# Designing a nanobody against a putative restriction endonuclease domain

How does a binder grip a surface made largely of proline, glycine and valine? These residues offer small nonpolar patches, but their only hydrogen-bonding groups belong to the backbone. Our target, a bacterial putative restriction endonuclease domain-containing protein, poses this problem across a set of loops and strands dotted with acidic residues.

Target sequence: MNAPLPPTARMTVQEFLDWSARQPETERYELVDGRVVAMTRDSVKHNRAKSAVYRALYDAIQSAPVPCEVFIDGVGVRVGERTVRIPDVVVHCGAEPDPDALLIDTPVIVVEVVSPSSEREDRETKLVDYFALPSVAHYLIVAGTQGAVVHHRRTGEATIDTRILRDGEIVLDPPGLTVSVEALLGPAAAPGAKEIN

Starting nanobody (VHH): DVQLVESGGGLVQAGGSLRLSCAASGFTFGDSTMYWGRQAPGKGREWVSGIWSIGGGTAYASSVKGRFTISRDNAKNTLYLQMNNLKPEDTALYYCAKLFLSGGKFFDYWGQGTQVTVSS

Here is the predicted structure of the unmutated complex.
């Protein structure tokens, strides 16, 4: 059965969730200003990078007394009236989500792994989208090819601190986690991302 | 010295309300993420609700969401928990907590707690 092209008409978030649940499970979509946008398939490199991020955050959560859970792929975050993003990795804190839920309601840490097709959007549009949610305290952009993690941290209602990190530790408070830049970059890190001394 | 002192607990009938307070000193309260936990008899500690220092973010355990409201007054260095529609299952020692970062690792510090007992 061939899947139809994504609809061109605008949808509400509820309409989008109903529609996307009827699509083949191998097809994933976002809603951007009411328009359905198909998501590209992962390369091996991109998948490995997402897995490294997931594992690093999972391990950090297991080591800390925090009421958080990390999700990889597939689970959405509503960032506007008609916008649903599906981050590569998201950390939710608080109430355990309904197992059948398609959205995370309290994202605290959001991570995007750079791909050739999304790099500009990750740096610009998604920054605005994710920080529109008061719960979001950290937005990480993992640029494995460049051996760097860009850490956007909320410092106030309308202020964000940004650091570009190639080594060392990242403090993620809230919720109270520490992760190494090396662990986030994983085995896909560029030469020179490791400690030089 | 860091001090967290809870108050406002007591005996209340099911369906009733209580407001807990946590007076904080010995650290910069306004920069700190704070949370409430509770421990019922014979059970482990349960995280109840948290409030971020930035962005106004709050989070709740599923067992209390919609009934409890966390808030803070940074001018008074005080954390609050408004508890409505109380149930016998809410009977517990309630404590406020702060995470410290030391040596690259986070540690909990919590107060002595205030007892909440909900009668059926």
């Amino acid at each position: 059965m061939n899947a139809p092209l994504p609809p061109t008409a605008r949808m509400t978030v509820q309409e989008f969730l109903d529609w996307s649940a009827r699509q083949p499970e191998t097809e994933r979509y976002e809603l951007v200003d009411g328009r359905v946008v198909a998501m590209t398939r992962d390369s091996v490199k991109h998948n490995r990078a997402k897995s490294a991020v997931y594992r690093a955050l999972y391990d950090a959560i297991q080591s800390a007394p925090v009421p958080c859970e990390v999700f990889i792929d597939g689970v959405g975050v509503r960032v506007g009236e008609r916008t649903v993003r599906i981050p590569d990795v998201v950390v939710h804190c608080g109430a355990e989500p309904d197992p059948d839920a398609l959205l995370i309601d309290t994202p605290v840490i959001v991570v995007e792994v750079v791909s050739p097709s999304s790099e500009r959007e990750d740096r610009e549009t998604k920054l605005v989208d994710y920080f529109a949610l008061p719960s979001v305290a950290h937005y990480l952009i993992v640029a494995g090819t460049q051996g760097a993690v860009v850490h956007h941290r909320r410092t106030g209602e309308a202020t964000i601190d940004t650091r570009i990190l190639r080594d060392g530790e990242i403090v993620l408070d809230p919720p109270g986690l520490t992760v190494s830049v090396e662990a986030l970059l994983g085995p896909a890190a560029a030469p020179g991302a490791k400690e030089i001394n | 010295d860091v001090q967290l002192v809870e108050s406002g607990g007591g005996l209340v009938q099911a369906g009733g309300s209580l407001r807990l307070s946590c007076a904080a000193s010995g650290f910069t309260f306004g920069d700190s993420t704070m949370y409430w936990g509770r421990q019922a008899p014979g059970k482990g500690r349960e995280w109840v609700s948290g409030i971020w220092s930035i962005g106004g973010g709050t989070a709740y355990a599923s067992s209390v969401k919609g009934r409890f409201t966390i808030s803070r007054d940074n001018a008074k260095n005080t954390l609050y928990l408004q508890m409505n529609n109380l149930k016998p299952e809410d009977t517990a020692l309630y404590y406020c907590a702060k995470l410290f970062l030391s040596g690259g690792k986070f540690f909990d510090y919590w107060g002595q707690g205030t007892q909440v007992t909900v009668s059926s």

All structures and effects here come from a model's assessment of the predicted interface, not from measurement. Numbering is sequential along each chain, with no antibody scheme.

Initially, the nanobody's framework places W47 against target P67 and G94, pairs the backbone of Y60 with that of target A95, and links K65 to target D105 through a salt bridge. In the binding loop CDR2, W52 meets target V108 and P174, while I54 meets target R154 and T155. In CDR3, the G104 backbone hydrogen-bonds to target T178, and F106 lies across target V171, D173, G176 and L177.

Each variant is built from the current lead, the best design so far, and compared with it. All mutations are in the binder.

## I54G

This mutation removes the CDR2 side chain that rests on target R154 and T155. Compared with the starting design, I54G produces far looser predicted binding. The model cannot place the variant reliably. Lost packing or a more flexible loop may be responsible in this setting.

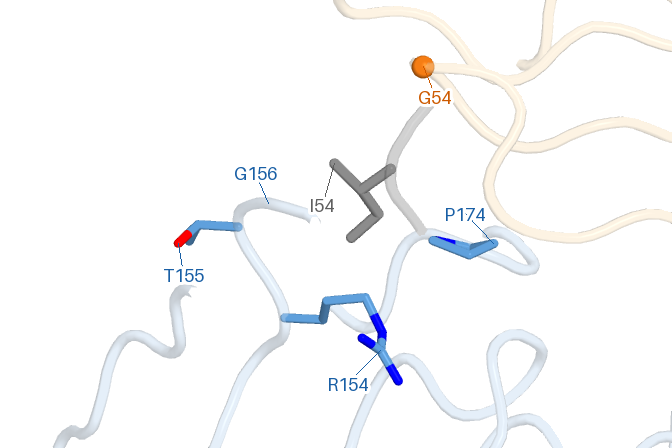
I54G overlaid on the earlier design's pose, with the old side chain gray, the new residue orange, and target R154, T155, G156 and P174 blue. The close-ups each come from a single predicted structure, whose polar contacts are dashed; some don't hold up in repeat predictions, and the text doesn't count them.

## L99V

L99 in CDR3 only grazes target P65, P175 and G176. With valine here, modelled binding drops sharply, and no dependable complex emerges. Valine is shorter and branches close to the backbone, so it may lose reach or distort the loop.

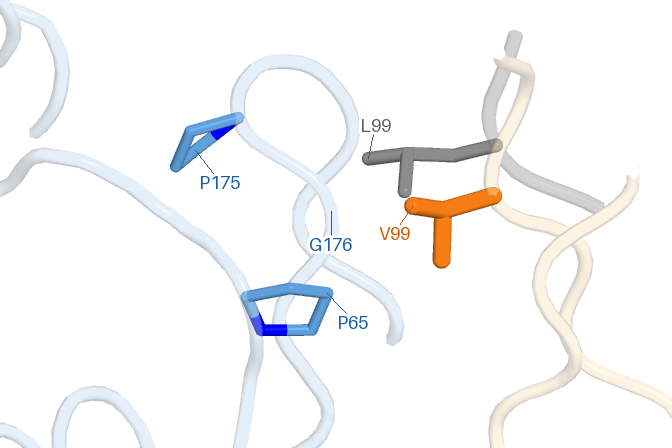
L99V beside target P65, P175 and G176.

## L99Q

The same leucine, lightly touching target P65, P175 and G176, now becomes polar glutamine. Predicted affinity is lower than the current lead's, and the binding geometry is uncertain. The penalty is smaller than with valine, perhaps because glutamine keeps more length.

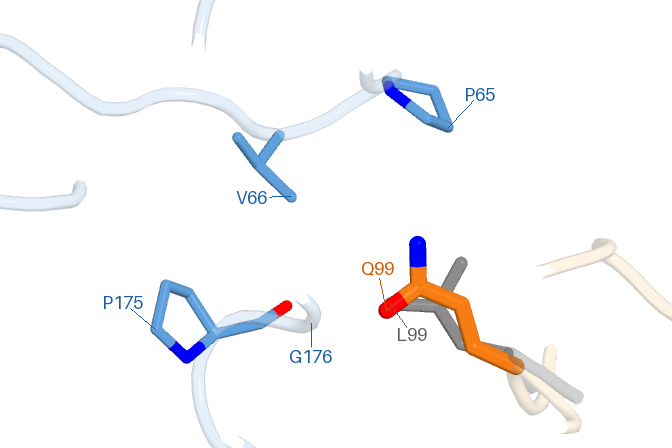
L99Q with target P65, V66, P175 and G176.

## L99R

Arginine puts a long, positively charged side chain where leucine skims target P65, P175 and G176. Computationally, this variant binds more favorably than the starting design, and it becomes the current lead.

R99 hydrogen-bonds to the backbone of target P65 and P175, and binder S62 gains a hydrogen bond to the backbone of target E96. Proline has no backbone NH, but its carbonyl is a good acceptor. Arginine probably supplies both the reach and the donors to use it.

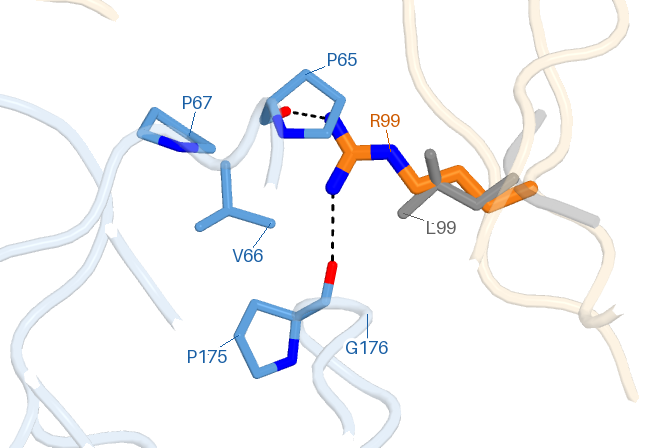
L99R among target P65, V66, P67, P175 and G176.

## L101R

L101 in CDR3 sits against target V171. The binder bearing L101R is predicted to engage the target less tightly than the current lead does, and is set aside. Arginine still contacts target V171, but the hydrogen bond from binder G104 to target T178 disappears, which may account for the cost.

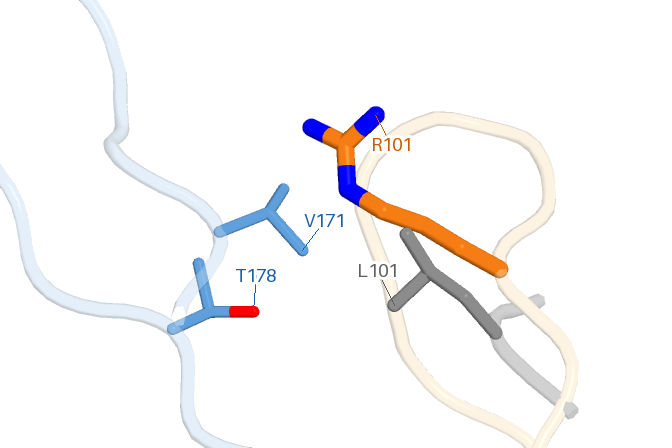
L101R next to target V171 and T178.

## F29V + I54G + G57I

F29 in CDR1 has no consistent target contact. In CDR2, I54 rests on target R154, T155 and G156, and G57 brushes target P134. This variant is dropped, with much worse predicted binding and no reliable placement. I54G was damaging alone and could explain the result, leaving the other mutations' effects unknown.

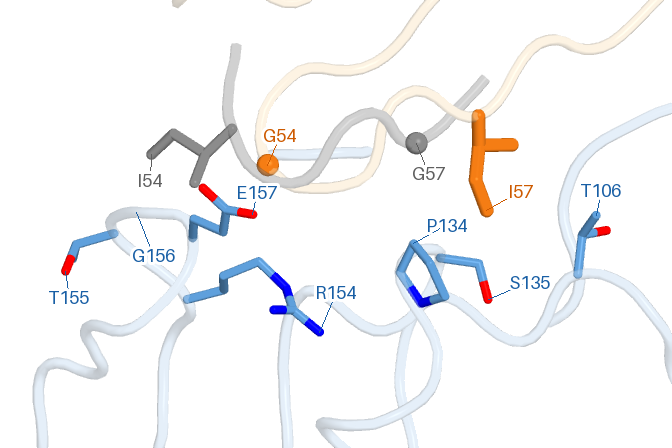
I54G and G57I near target P134, S135, R154, T155 and G156.

## W52V + I54H

Binder W52 contacts target V108 and P174 and hydrogen-bonds to the backbone of target S135, while binder I54 lies along target R154 through G156. Relative to the current lead, the pair produces much weaker computed binding. The new contacts cannot be assigned. Valine lacks tryptophan's broad ring and NH donor, a plausible cause, although histidine may also contribute.

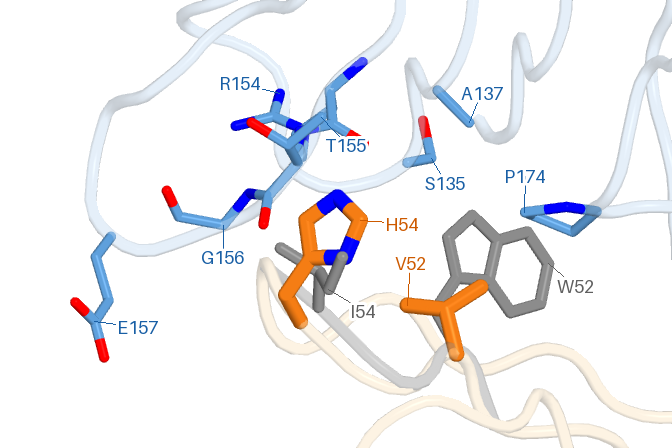
W52V and I54H superimposed on the earlier pose, near target S135, R154, T155 and P174.

## W52P + F106Y

Proline replaces the tryptophan that meets target V108, S135 and P174. Tyrosine adds a hydroxyl to the ring covering target V171, D173 and G176 through T178. Binding falls steeply, according to the model, which finds no convincing arrangement. Proline removes the indole and restricts the backbone, so it is a reasonable suspect, but the two effects cannot be separated.

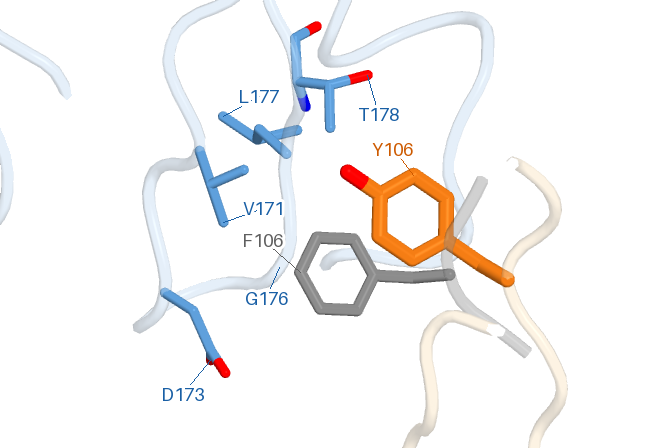
F106Y laid onto the earlier pose, with target V171, D173, G176, L177 and T178.

## I54L + R99T

Binder I54 contacts target R154 through G156, and binder R99 bonds to the backbone of target P65 and P175. Expected affinity for this variant is far below the current lead's. There is no trustworthy structure to inspect. Threonine is probably too short to replace arginine's hydrogen bonds, and the altered branching at 54 may add to the loss.

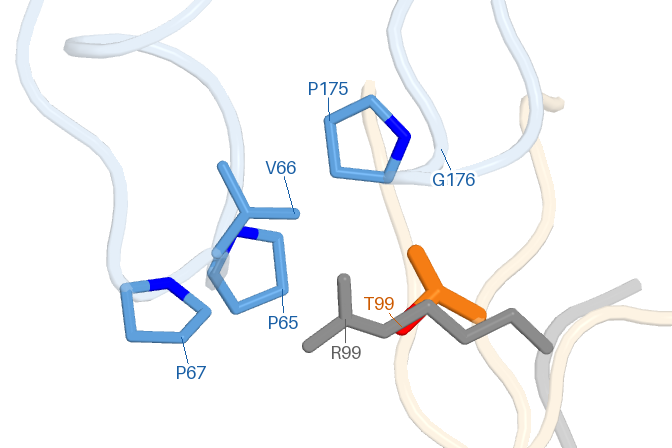
R99T with target P65, V66, P67, P175 and G176.

## G57L + L101R + D108L

Binder G57 lightly touches target P134, binder L101 rests on target V171, and binder D108, in CDR3, grazes target P65. Computationally, the triple variant binds far more favorably than the current lead and replaces it.

The nanobody shifts on the target. L57 now lies against target P174 and L108 against target P65, while R101 only brushes target V171 and T178. Binder Y35 gains a hydrogen bond to the backbone of target P65. Binder W52 leaves target V108, meets target P67 and bonds to the backbone of target P175. Binder I54 and S62 lose their packing with target G156 and A95, respectively.

Leucines suit nonpolar proline rings, and L101R alone was unfavorable, so the new leucines are a tempting explanation. However, neither is tested alone, and the gain belongs to the combination.

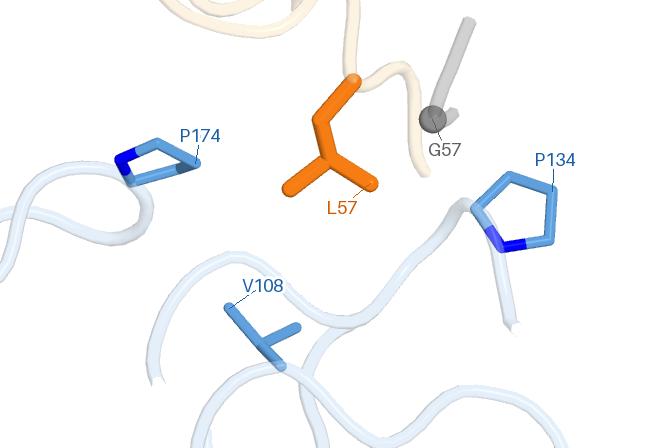
G57L with target V108, P134 and P174.

## I54L

In the shifted pose, binder I54 sits against target D173 and P174. With leucine here, the binder is expected to hold the target less tightly than the current lead does. L54 makes only glancing contact with target R153 through T155, D173 and P174, although binder S62 regains target A95. Moving the side chain's branch point appears to spoil the local fit.

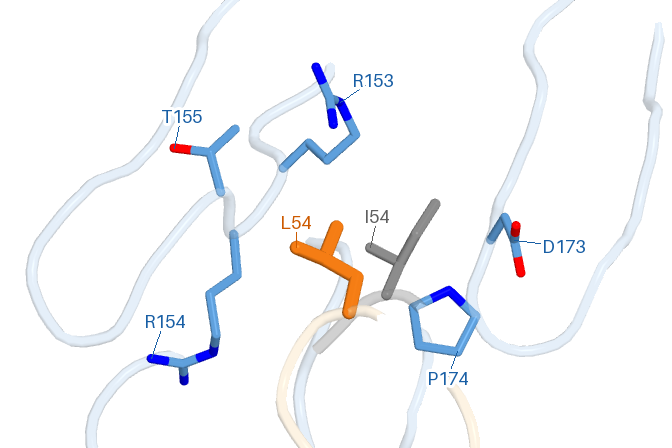
I54L near target R153, R154, T155, D173 and P174.

## R99I + F106L

Binder R99 now forms a salt bridge with target D173 and a hydrogen bond to the backbone of target P175. Binder F106 covers target P65, V171, G176 and L177. The variant is discarded, as its predicted binding is far worse. Its placement is unresolved, but losing the charge, the aromatic face or both could explain the decline.

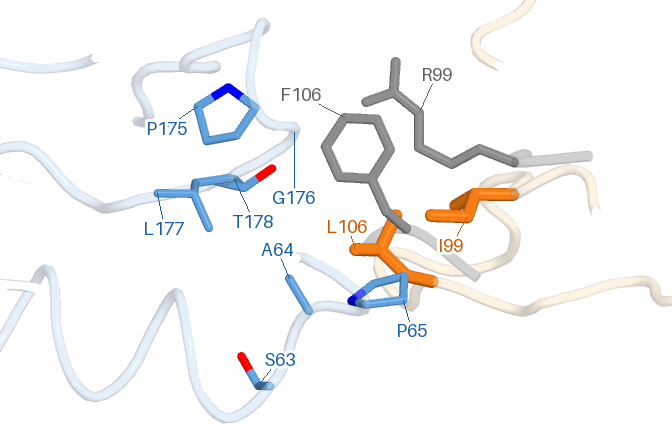
R99I and F106L overlaid on the earlier pose, near target P65, P175, G176 and L177.

## S102D

S102 in CDR3 makes no persistent contact with the target. Compared with the current lead, S102D produces roughly equivalent predicted binding and is not carried forward. Aspartate finds no steady partner either, though binder S62 picks up target A95. Position 102 probably faces solvent.

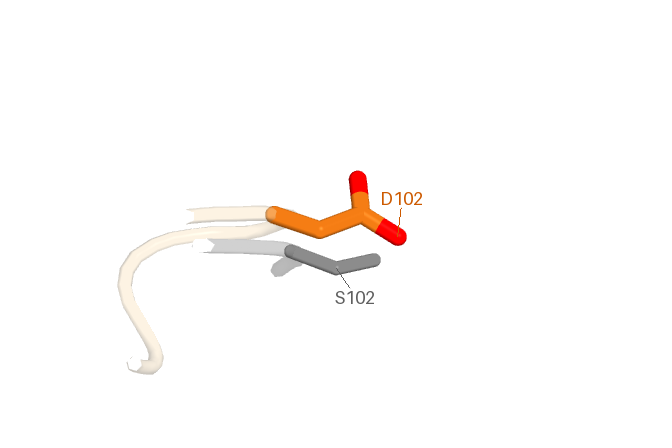
S102D, with no target residue close enough to draw.

## R99Q

Neutral glutamine replaces the arginine that engages target D173 and the P175 backbone. Modelled binding drops steeply.

Q99 keeps the backbone hydrogen bond but cannot form the salt bridge. Binder I54 and F106 also lose their packing with target D173 and P65, respectively, while binder L57 gains target S135. This single mutation suggests that hydrogen bonding alone is insufficient and that arginine's charge helps seat the surrounding interface.

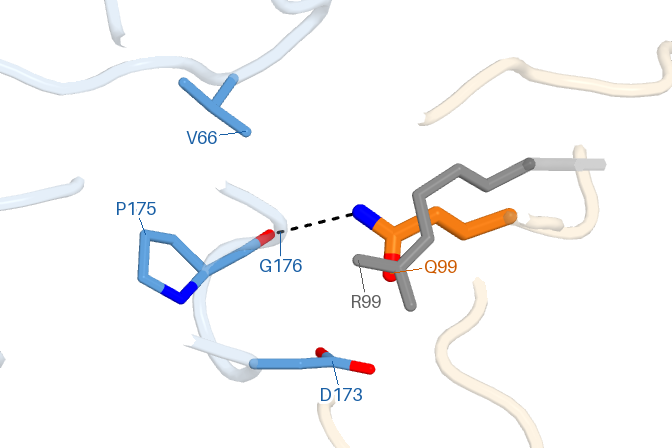
R99Q beside target V66, D173, P175 and G176.

## R101I

Binder R101 has only marginal contact with target V171 and T178. With isoleucine, predicted affinity is much lower than the current lead's, and no clear binding mode remains. Arginine's sparse contacts do not explain so large an effect.

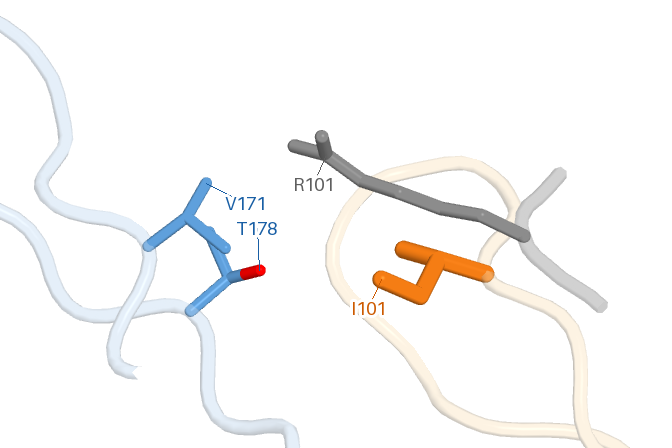
R101I superimposed on the earlier pose, with target V171 and T178.

## F29V + I54G

Binder F29 has no stable target partner, while binder I54 rests on target D173 and P174. Computationally, this variant binds more favorably than the current lead, and both mutations are kept.

Neither V29 nor G54 touches the target consistently, so new contacts do not explain the gain, and neither mutation can take sole credit. Both appeared in an unfavorable variant before the pose shifted. Perhaps the new arrangement, with binder L57 on target P174, makes the side chain at 54 dispensable.

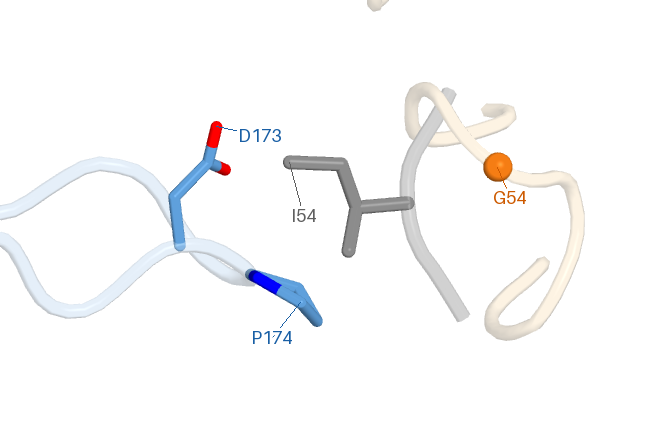
I54G near target D173 and P174.

## W52V + F107L

Binder W52 lies against target P67, P174 and P175 and bonds to the P175 backbone. F107 in CDR3 just reaches target P65. The binder bearing both mutations is predicted to engage far less tightly than the current lead, with no dependable pose. Valine probably cannot span these prolines, although F107L may share responsibility.

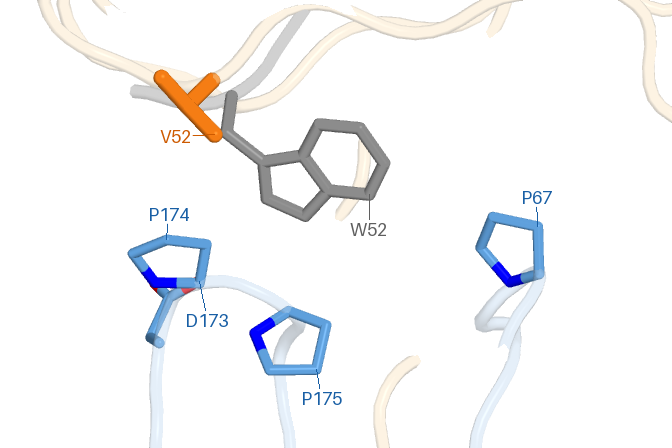
W52V laid onto the earlier pose, with target P67, D173, P174 and P175.

## F106N

A small amide replaces the ring that covers target P65, V171, G176 and L177. This variant is rejected, with far worse computed binding.

N106 still touches target P65 and hydrogen-bonds to the backbone of target G176, while binder R101 gains bonds to that backbone and to target T178. However, binder W47 loses target G94, and binder G104 loses its bond to target T178. The added polar contacts apparently cannot repay these losses and the missing aromatic packing.

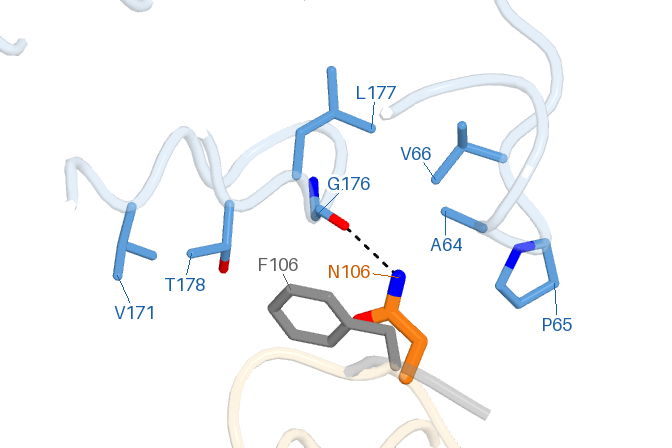
F106N among target P65, V171, G176, L177 and T178.

## The final design

The best design carries F29V + I54G + G57L + L99R + L101R + D108L. It is predicted to bind far better than the starting nanobody, through a confidently modelled interface.

Final sequence: DVQLVESGGGLVQAGGSLRLSCAASGFTVGDSTMYWGRQAPGKGREWVSGIWSGGGLTAYASSVKGRFTISRDNAKNTLYLQMNNLKPEDTALYYCAKRFRSGGKFFLYWGQGTQVTVSS

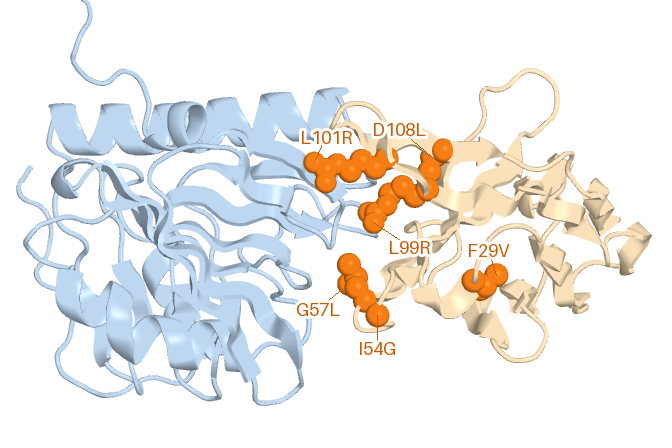
The final complex, with the target pale blue, the binder pale orange, and side chains that differ from the start as orange spheres.

## What this target wants from a binder

The predictions favor broad nonpolar side chains over the target's prolines. Binder W47 covers target P67, W52 spans target P67, P174 and P175, and F106 reaches from target P65 to V171 and L177. Leucines at binder positions 57 and 108 extend this cover over target P174 and P65.

They also favor polar groups aimed at the target's backbone. Arginine at binder position 99 has the clearest support, bonding to target P175 while pairing with target D173. Binder Y35, Y60 and S62 bond to the backbone of target P65, A95 and E96, respectively, and the binder's G104 backbone holds target T178.

The predictions argue against shortening or neutralizing binder R99, trading F106 for a small polar residue, or putting isoleucine at 101. Replacing W52 also looks risky, though it is only tested alongside other mutations. Position 102 tolerates aspartate, while the need for a side chain at 54 appears to depend on the rest of the interface, so a rejected mutation can deserve another look once the pose changes.